Designing a minibinder against TsaE

The target is TsaE from Actinomycetota, a protein that helps make the tRNA modification threonylcarbamoyladenosine. The site is mostly loops, with contributions from neighboring helices and strands, and mixes aromatic, polar and charged side chains. The binder is 75 residues long and meets it with two helices and their connecting loop.

Target sequence: MADVVCVSFSSEQTRAIAGALGAALRGGDVVVLSGDLGAGKTKFVQGAADALGVRAHVTSPSFVLVREYVGVARIVHVDVYRLSSLQELIDLGYEELFAPDAITLIEWGDAVDELLPDARFDVDIRAESEDERRITIRARDEALRARLAGVPFERWAVPV

Starting binder: QSPIERIFEILFDLIKDLIEAFKFWQEQQEKKAKSGDDDDDDDDLDFTEEDFIKYLKQLISDTLEDLAEVIKKMQ

Co-folded model of the target and the binder:
Amino acid sequence: MADVVCVSFSSEQTRAIAGALGAALRGGDVVVLSGDLGAGKTKFVQGAADALGVRAHVTSPSFVLVREYVGVARIVHVDVYRLSSLQELIDLGYEELFAPDAITLIEWGDAVDELLPDARFDVDIRAESEDERRITIRARDEALRARLAGVPFERWAVPV
Amino acid sequence: QSPIERIFEILFDLIKDLIEAFKFWQEQQEKKAKSGDDDDDDDDLDFTEEDFIKYLKQLISDTLEDLAEVIKKMQ
């Protein structure tokens, strides 16, 4: 019930908001990103990955489905933008993506919702204008909600 | 990592992403040629030329933004 709503006015702010969430992520956590093309999903992943110690340049793996990075844990970046990716995800044994040693960030993950664990963070990014983004962060699981409540979003948070 | 190295990393990632996108595009064109009838398919499940163009525009735009950020920090 207690969603977190943040407003961003730049890619830098989107990365900063993502970094605040990223710093609270642990191995086994899953983050599902939704929003239109160009809304900032990959910028969000960049910010979260940076907070998790990833030094490599992060780009969306739209046509290779999955990229992995080394940070404080194994960082798994998934993009299911093309619809045929669902079958590839199934064929890869998608459950490996949710291993306890991995922090998994999935762009367009709402398209594959039925394959995703219930215990996850959901991040919706909506463009309100050219530069303004409304970023809504939810957790369905009670333990994850408690963790989300402890994340210091105050600088960007808006009353819901 | 130096700013110069970061610029080349970003450019190499762009090249890699474009190659993978081109391979995917070629595969889709081969599938269409074999099927002979795109109108009967449920396009909700297929990757259209319009989708591909939108992706390329976004990839290039994101790359330019990442480069601009590195260049800004060099000043």

All structures and binding outcomes here are computational predictions, and none comes from an assay. Each mutant is made from, and compared with, the incumbent, the best design so far. Changes are always in the binder.

1. Q: Is Phe24Leu predicted to hurt binding? A: Yes, badly. Phe24, in the first helix, rests against the target's Phe63 and Arg82. With leucine there, no reliable bound arrangement emerges. A broad, flat ring probably covers those side chains in a way that a smaller, branched group cannot. The starting design remains the incumbent.

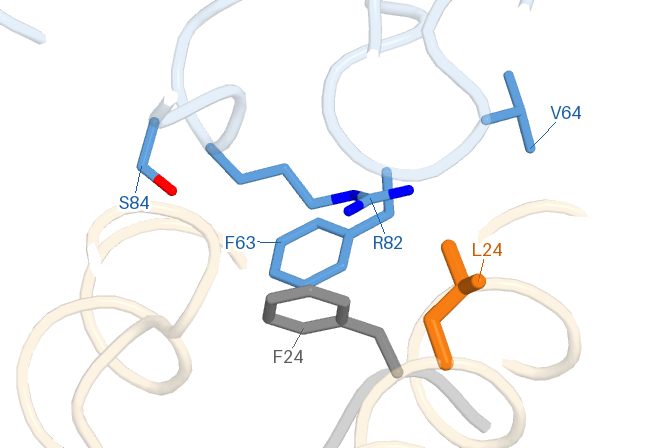
Phe24Leu near the target's Phe63, Val64, Arg82 and Ser84, with the old side chain gray, the new one orange and target residues blue. Here and below, any dashes link polar atoms that lie close in one sampled model; the text goes by what most predictions agree on, which may be fewer bonds.

2. Q: Tighter or looser binding after Lys16Ser/Asp66Leu? A: Far looser, the prediction says, and the binder cannot be placed with confidence. Lys16, in the first helix, sits near the target's like-charged Arg67. Asp66, in the second, forms a salt bridge with the target's Lys43 and hydrogen bonds to its Gln46 and His57. Leucine can make none of these bonds, so it is the likelier culprit, though the pair does not isolate it. We keep neither change.

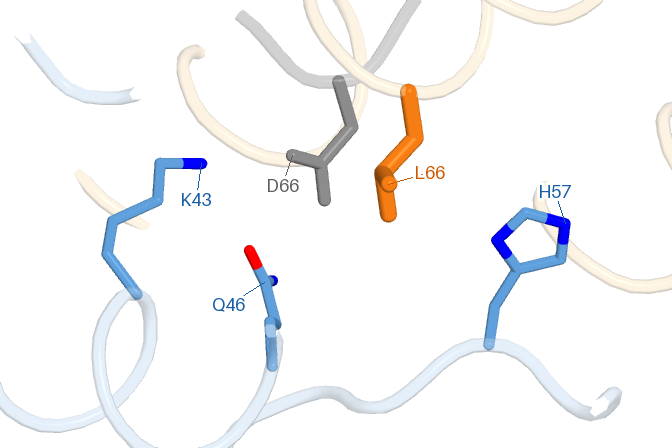
Asp66Leu with the target's Lys43, Gln46 and His57.

3. Q: Briefly, what do Thr63Asn/Val70Ala do to predicted binding? A: They improve it. Neither second-helix position has a steady target contact beforehand, and Ala70 still has none, but Asn63 hydrogen bonds to the target's Thr59. The binder's Leu59 also settles against the target's Phe63, and its Asp62 gains a backbone hydrogen bond with Lys43. The helix may be seating better, though we cannot credit either change alone. This mutant becomes the incumbent.

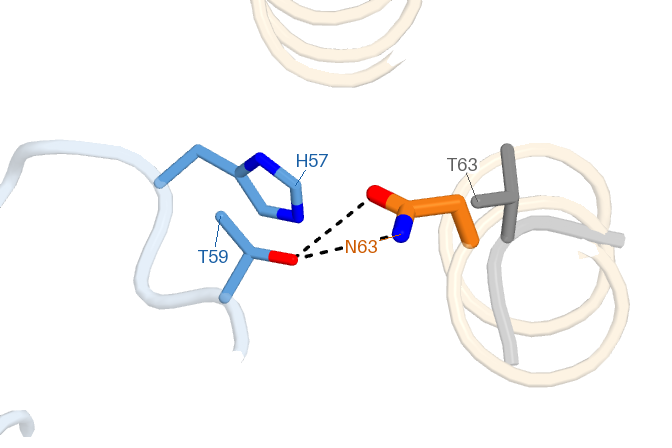
Thr63Asn with the target's His57 and Thr59.

4. Q: If the Ala21Val mutant were made, would we expect it to lose grip? A: Yes, its predicted grip loosens. Valine, like alanine, touches the target's Phe63 from the first helix, but its neighbors rearrange. The binder's Phe52 and Leu59 leave that ring, and its Tyr55 leaves the target's Tyr81. New contacts, including binder Phe47 against Phe63 and a hydrogen bond from Tyr55 to the target's Ser62, do not compensate. The extra bulk seems to crowd a shared surface, and Ala21 stays.

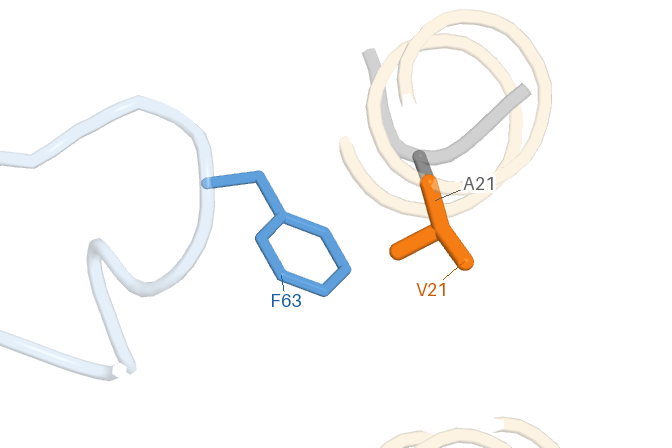
Ala21Val beside the target's Phe63.

5. Q: Would Ala21Ile/Tyr55Val count as affinity-maturing? A: No, predicted affinity erodes. Ile21 still touches the target's Phe63. In the second helix, Tyr55 lies against the target's Leu37, Phe63 and Tyr81, whereas the shorter valine misses Leu37. Once again the binder's Phe47 arrives at Phe63 and its Leu59 departs. That echoes the crowding suspected with Val21, but either change could be responsible, and both are dropped.

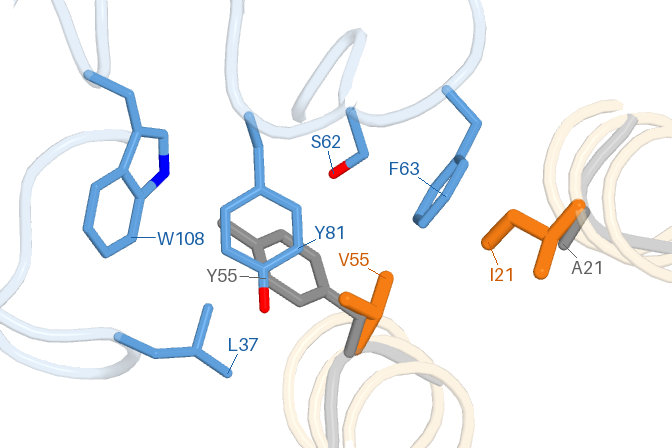
Tyr55Val and Ala21Ile with the target's Leu37, Ser62, Phe63, Tyr81 and Trp108.

6. Q: Up, down or flat: predicted binding after Asp51Phe/Glu69Ser? A: Down. Both lie in the second helix. Phe51 reaches the target's Leu37 and Tyr81, where aspartate has no steady partner, while Ser69 gives up glutamate's salt bridge with the target's Arg15. The binder's Tyr55 also loses Tyr81, and its Phe52 loses Phe63. The new ring may displace useful packing, the salt bridge may be missed, or both. The incumbent stands.

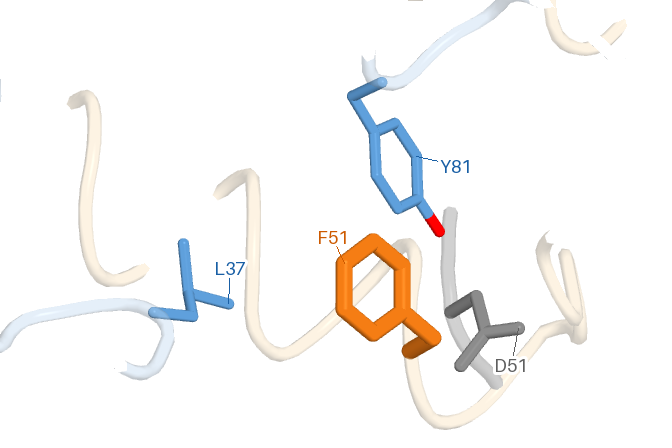
Asp51Phe with the target's Leu37 and Tyr81.

7. Q: Does Arg6Glu hurt binding in the model? A: Yes, it does. Early in the first helix, Arg6 hydrogen bonds to the backbone of the target's Arg55 and lies against its His57. Glutamate holds neither contact, and the binder's Lys16 is again close to the positive Arg67. Arginine's reach and hydrogen-bond donors probably secure this end of the helix, so it stays.

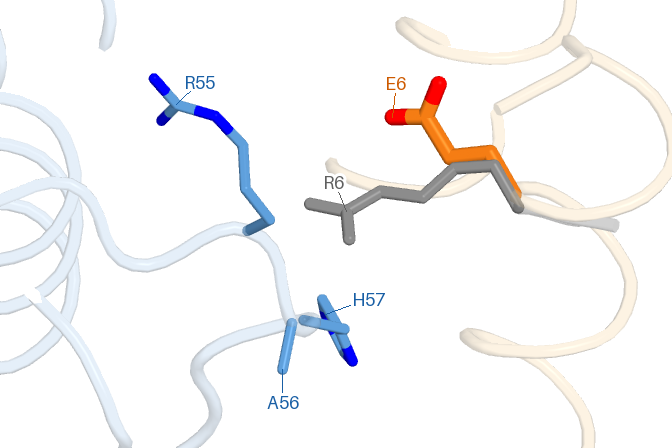
Arg6Glu with the target's Arg55, Ala56 and His57.

8. Q: Is binding predicted to be tighter or looser after Ile10Met/Glu65Gln? A: Much looser, with no trustworthy complex to inspect. Ile10, in the first helix, leans on the target's His57. Glu65, in the second, hydrogen bonds to the target's Ser11 and pairs with its Lys43. Glutamine removes the charge, while methionine trades a compact branch for a flexible chain. Either could explain the loss, and we keep neither.

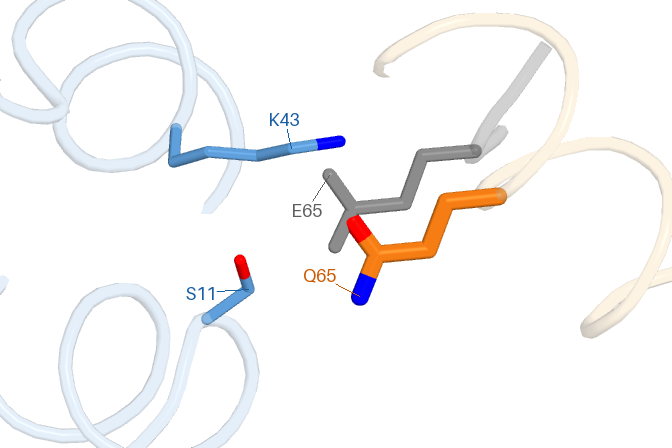
Glu65Gln with the target's Ser11 and Lys43.

9. Q: In brief, Tyr55Arg and predicted binding? A: It improves. Arginine retains tyrosine's packing against the target's Leu37, Phe63 and Tyr81, and adds a hydrogen bond to Ser62 and a salt bridge with Asp79. Its long stem apparently does the ring's job while its charged tip finds polar partners. Elsewhere, the binder's Asp46 gains a hydrogen bond to the target's Ser84, and its Asn63 loses the one to Thr59. This is the new incumbent.

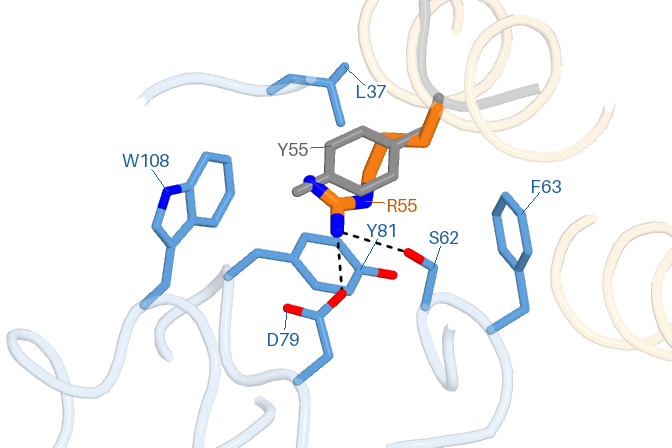
Tyr55Arg with the target's Leu37, Ser62, Phe63, Asp79, Tyr81 and Trp108.

10. Q: Would a Lys23Thr/Glu50Lys mutant lose its grip? A: No, the predicted grip stays about the same. Position 23, in the first helix, and position 50, in the second, have no lasting target contact before or after, which probably explains why even a charge reversal passes unnoticed. The incumbent is retained.

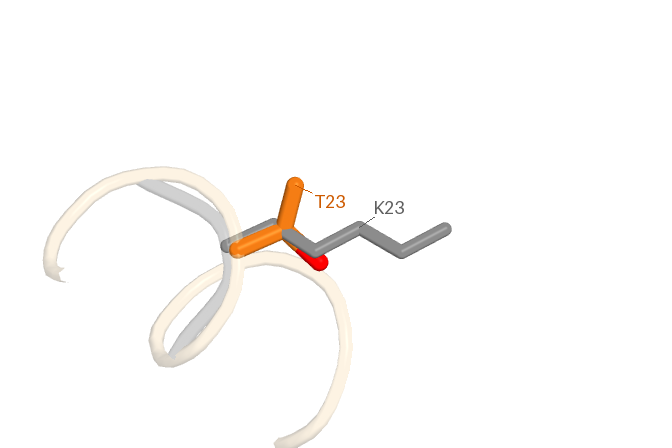
Lys23Thr, with no target residue near enough to draw.

11. Q: Are Asp46Tyr/Leu59Gln predicted to mature affinity? A: No, it stays flat. In the binder's loop, Tyr46 forfeits aspartate's salt bridge with the target's Arg82 and hydrogen bond to Ser84. In the second helix, Gln59 keeps leucine's contact with the target's Phe63 and adds a hydrogen bond to the Ser60 backbone. The changes might cancel, or each might matter little. Neither is carried forward.

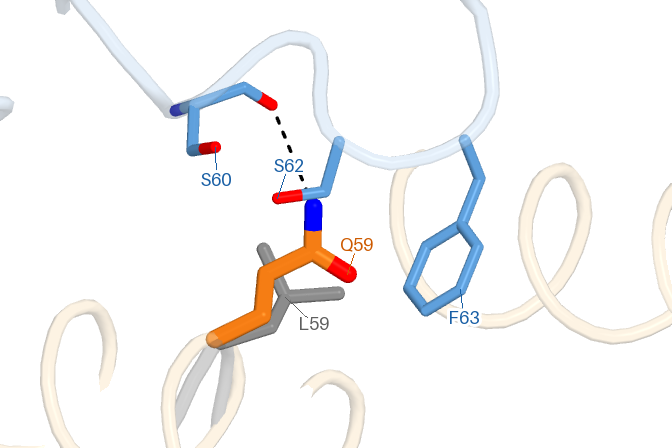
Leu59Gln with the target's Ser60, Ser62 and Phe63.

12. Q: Up, down or flat: computed binding after Asp66Gln? A: Sharply down. Glutamine keeps a hydrogen bond to the target's His57 and adds one to the Val58 backbone, but loses Lys43 and Gln46. The binder's Asp62 trades its backbone bond with Lys43 for a salt bridge, and its Asn63 bonds to His57 and Thr59, to no avail. A negative charge at position 66 itself seems to matter, and Asp66 stays.

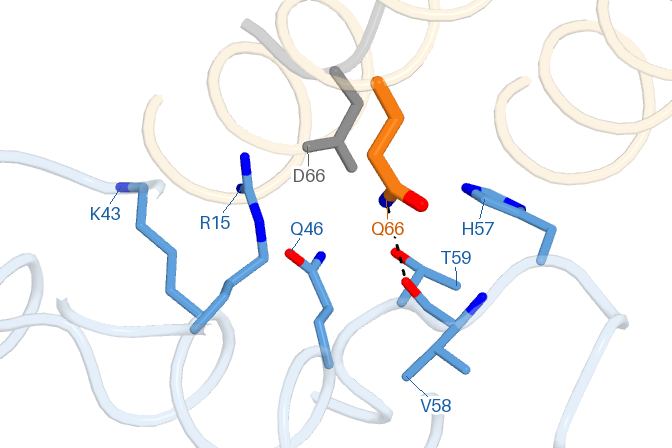
Asp66Gln with the target's Arg15, Lys43, Gln46, His57, Val58 and Thr59.

13. Q: Does Asp46Tyr alone hurt predicted binding? A: No, it is essentially unchanged. Tyrosine merely grazes the target's Arg82, and aspartate's bonds to Arg82 and Ser84 are gone. They evidently contribute little, perhaps because a mobile loop leaves them exposed to water. The incumbent holds.

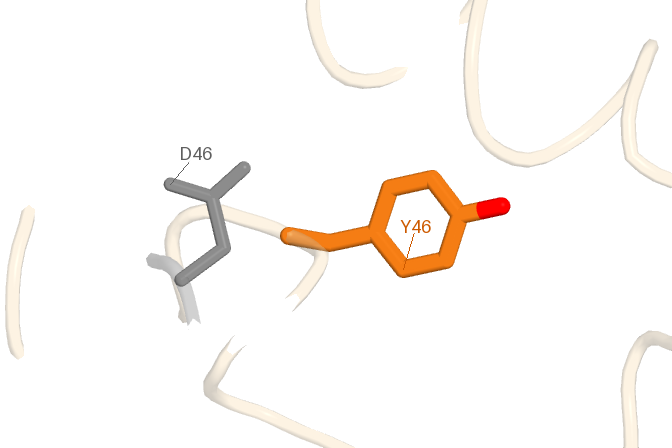
Asp46Tyr, with the old binder laid onto the new pose and no target residue near enough to draw.

14. Q: Tighter or looser after Asp17Asn? A: Neither, really, by prediction. Asp17, in the first helix, hydrogen bonds to the target's Thr59 and forms a salt bridge with Arg67. Asparagine keeps only a hydrogen bond to Arg67. A neutral polar group seems sufficient here, but offers no gain and is not adopted.

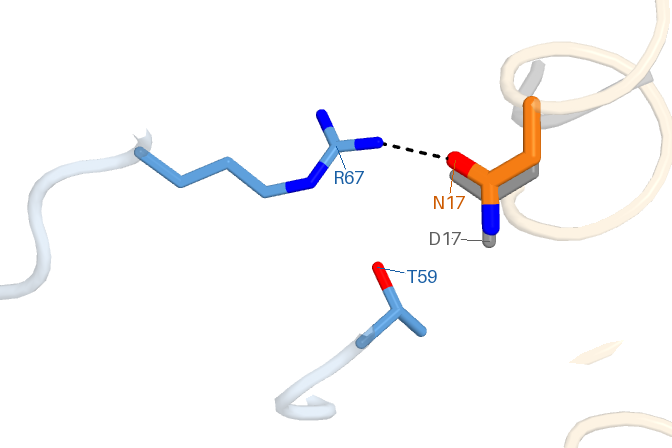
Asp17Asn with the target's Thr59 and Arg67.

15. Q: Briefly, Asp66Asn and modelled binding? A: It is severely impaired. Asparagine nearly matches aspartate in shape, yet only rests against the target's His57, without the bonds to Lys43, Gln46 or His57. The binder's Asp13, Gln58 and Asp62 lose contacts too. Since size hardly changes, this strengthens the inference that the carboxylate is what counts. We keep Asp66.

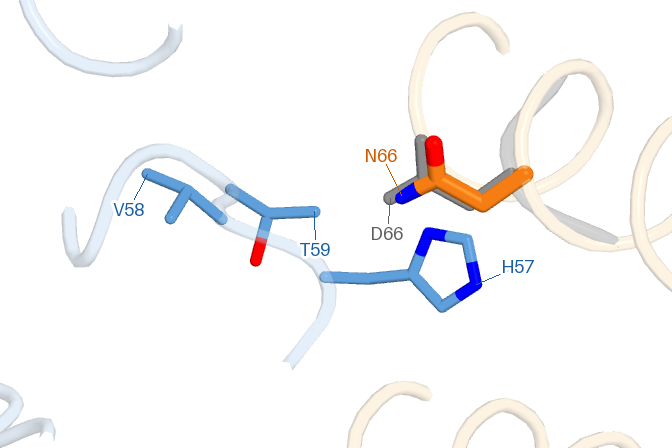
Asp66Asn with the target's His57, Val58 and Thr59, the old binder laid onto the new pose.

16. Q: Would we expect an Arg6Val/Lys16Glu mutant to lose grip? A: Yes, the predicted grip loosens. Glu16 replaces a like-charge encounter with a salt bridge to the target's Arg67 and touches Val64, but the binder's Asp17 loses both Arg67 and Thr59. Val6, like Glu6 earlier, abandons the target's Arg55 and His57. Losing arginine is a plausible cause, though Glu16 is not tested alone. Both changes are dropped.

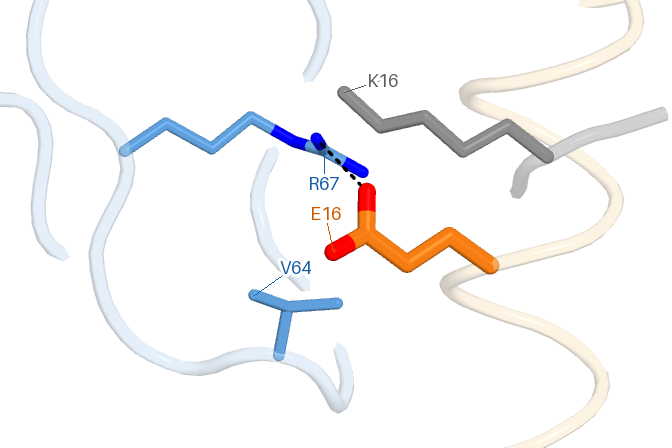
Lys16Glu with the target's Val64 and Arg67.

17. Q: Would Asp46Tyr/Asp51Glu mature affinity? A: No, predicted affinity stays level. Tyr46 replaces aspartate's bonds with a backbone hydrogen bond to the target's Arg82, and the longer Glu51 reaches Arg82 for a salt bridge that Asp51 does not make. Nearby loop residues add backbone bonds to Arg82 and Ser84, while the binder's Phe24 slips off Arg82. This edge appears to accept several arrangements equally well. The incumbent remains.

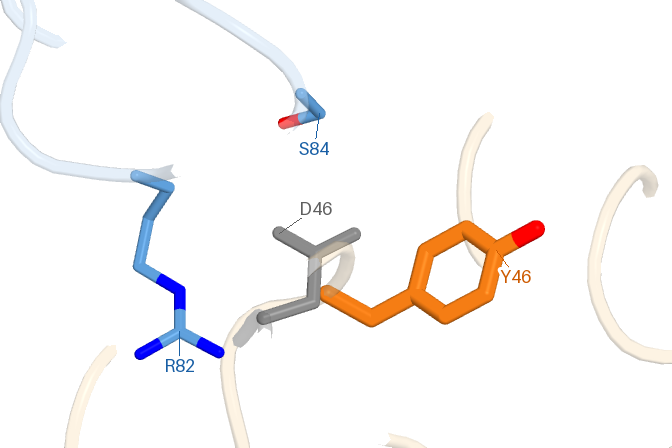
Asp46Tyr with the target's Arg82 and Ser84.

18. Q: Up, down or flat: predicted binding after Asp51Glu/Leu59Gln? A: Flat. This time Glu51 only brushes the target's Tyr81, while Gln59 again touches Phe63 and bonds to the Ser60 backbone. The binder's Glu27 pairs with the target's Arg82 and its Phe24 reaches Tyr81, but its Asp46 loses Ser84. The new bonds may only repay the cost of shedding water. Neither change is kept.

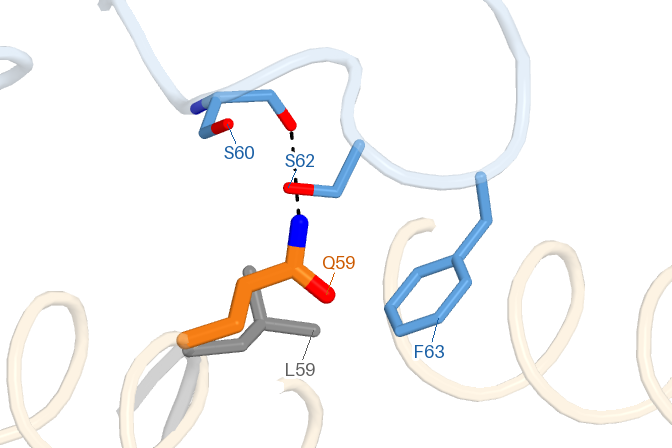
Leu59Gln with the target's Ser60, Ser62 and Phe63.

19. Q: Are Asp46Tyr/Phe47Met expected to hurt binding? A: No, the prediction hardly moves. Tyr46 again gives up aspartate's bonds and scarcely meets the target's Arg82. Next door in the loop, Met47 preserves phenylalanine's packing on the target's Tyr81 and Arg82 and also reaches Phe63. A flexible nonpolar chain seems adequate here, but the incumbent is unchanged.

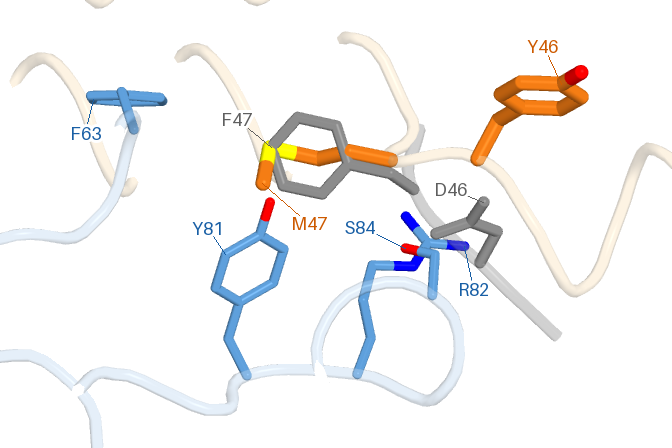
Phe47Met and Asp46Tyr with the target's Phe63, Tyr81, Arg82 and Ser84.

The best design overall is mutant 9, carrying Tyr55Arg/Thr63Asn/Val70Ala. It is predicted to bind far better than the starting design, with a confidently modelled interface.

Final binder: QSPIERIFEILFDLIKDLIEAFKFWQEQQEKKAKSGDDDDDDDDLDFTEEDFIKRLKQLISDNLEDLAEAIKKMQ

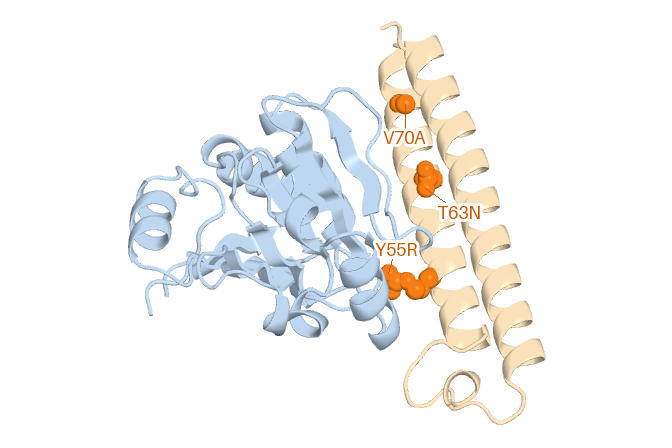
The whole final complex, with the target pale blue, the binder pale orange and the side chains that differ from the start as orange spheres.

What does this target want? Around its Phe63, the predictions favor close packing, with an aromatic ring at binder position 24 and a small side chain at 21, supported by Phe52 and Leu59. At 55 they favor arginine, which both packs and reaches the target's Ser62 and Asp79. Near the target's Lys43, Gln46 and His57 they strongly favor aspartate at 66, and beside its Arg55 and His57, arginine at 6.

The case for keeping the binder's Ile10, Glu65 and Glu69 is less certain, since each is changed only in a pair. Asn63 and Ala70 likewise arrive together, and Asn63's hydrogen bond does not persist. Binder positions 17, 23, 46, 47, 50 and 59 tolerate the substitutions tried, as does glutamate at 51.

The predictions argue against neutralizing Asp66, shrinking Phe24, enlarging Ala21 or replacing Arg6. Nor do they reward extra contacts for their own sake: new bonds around the binder's loop leave predicted binding where it was.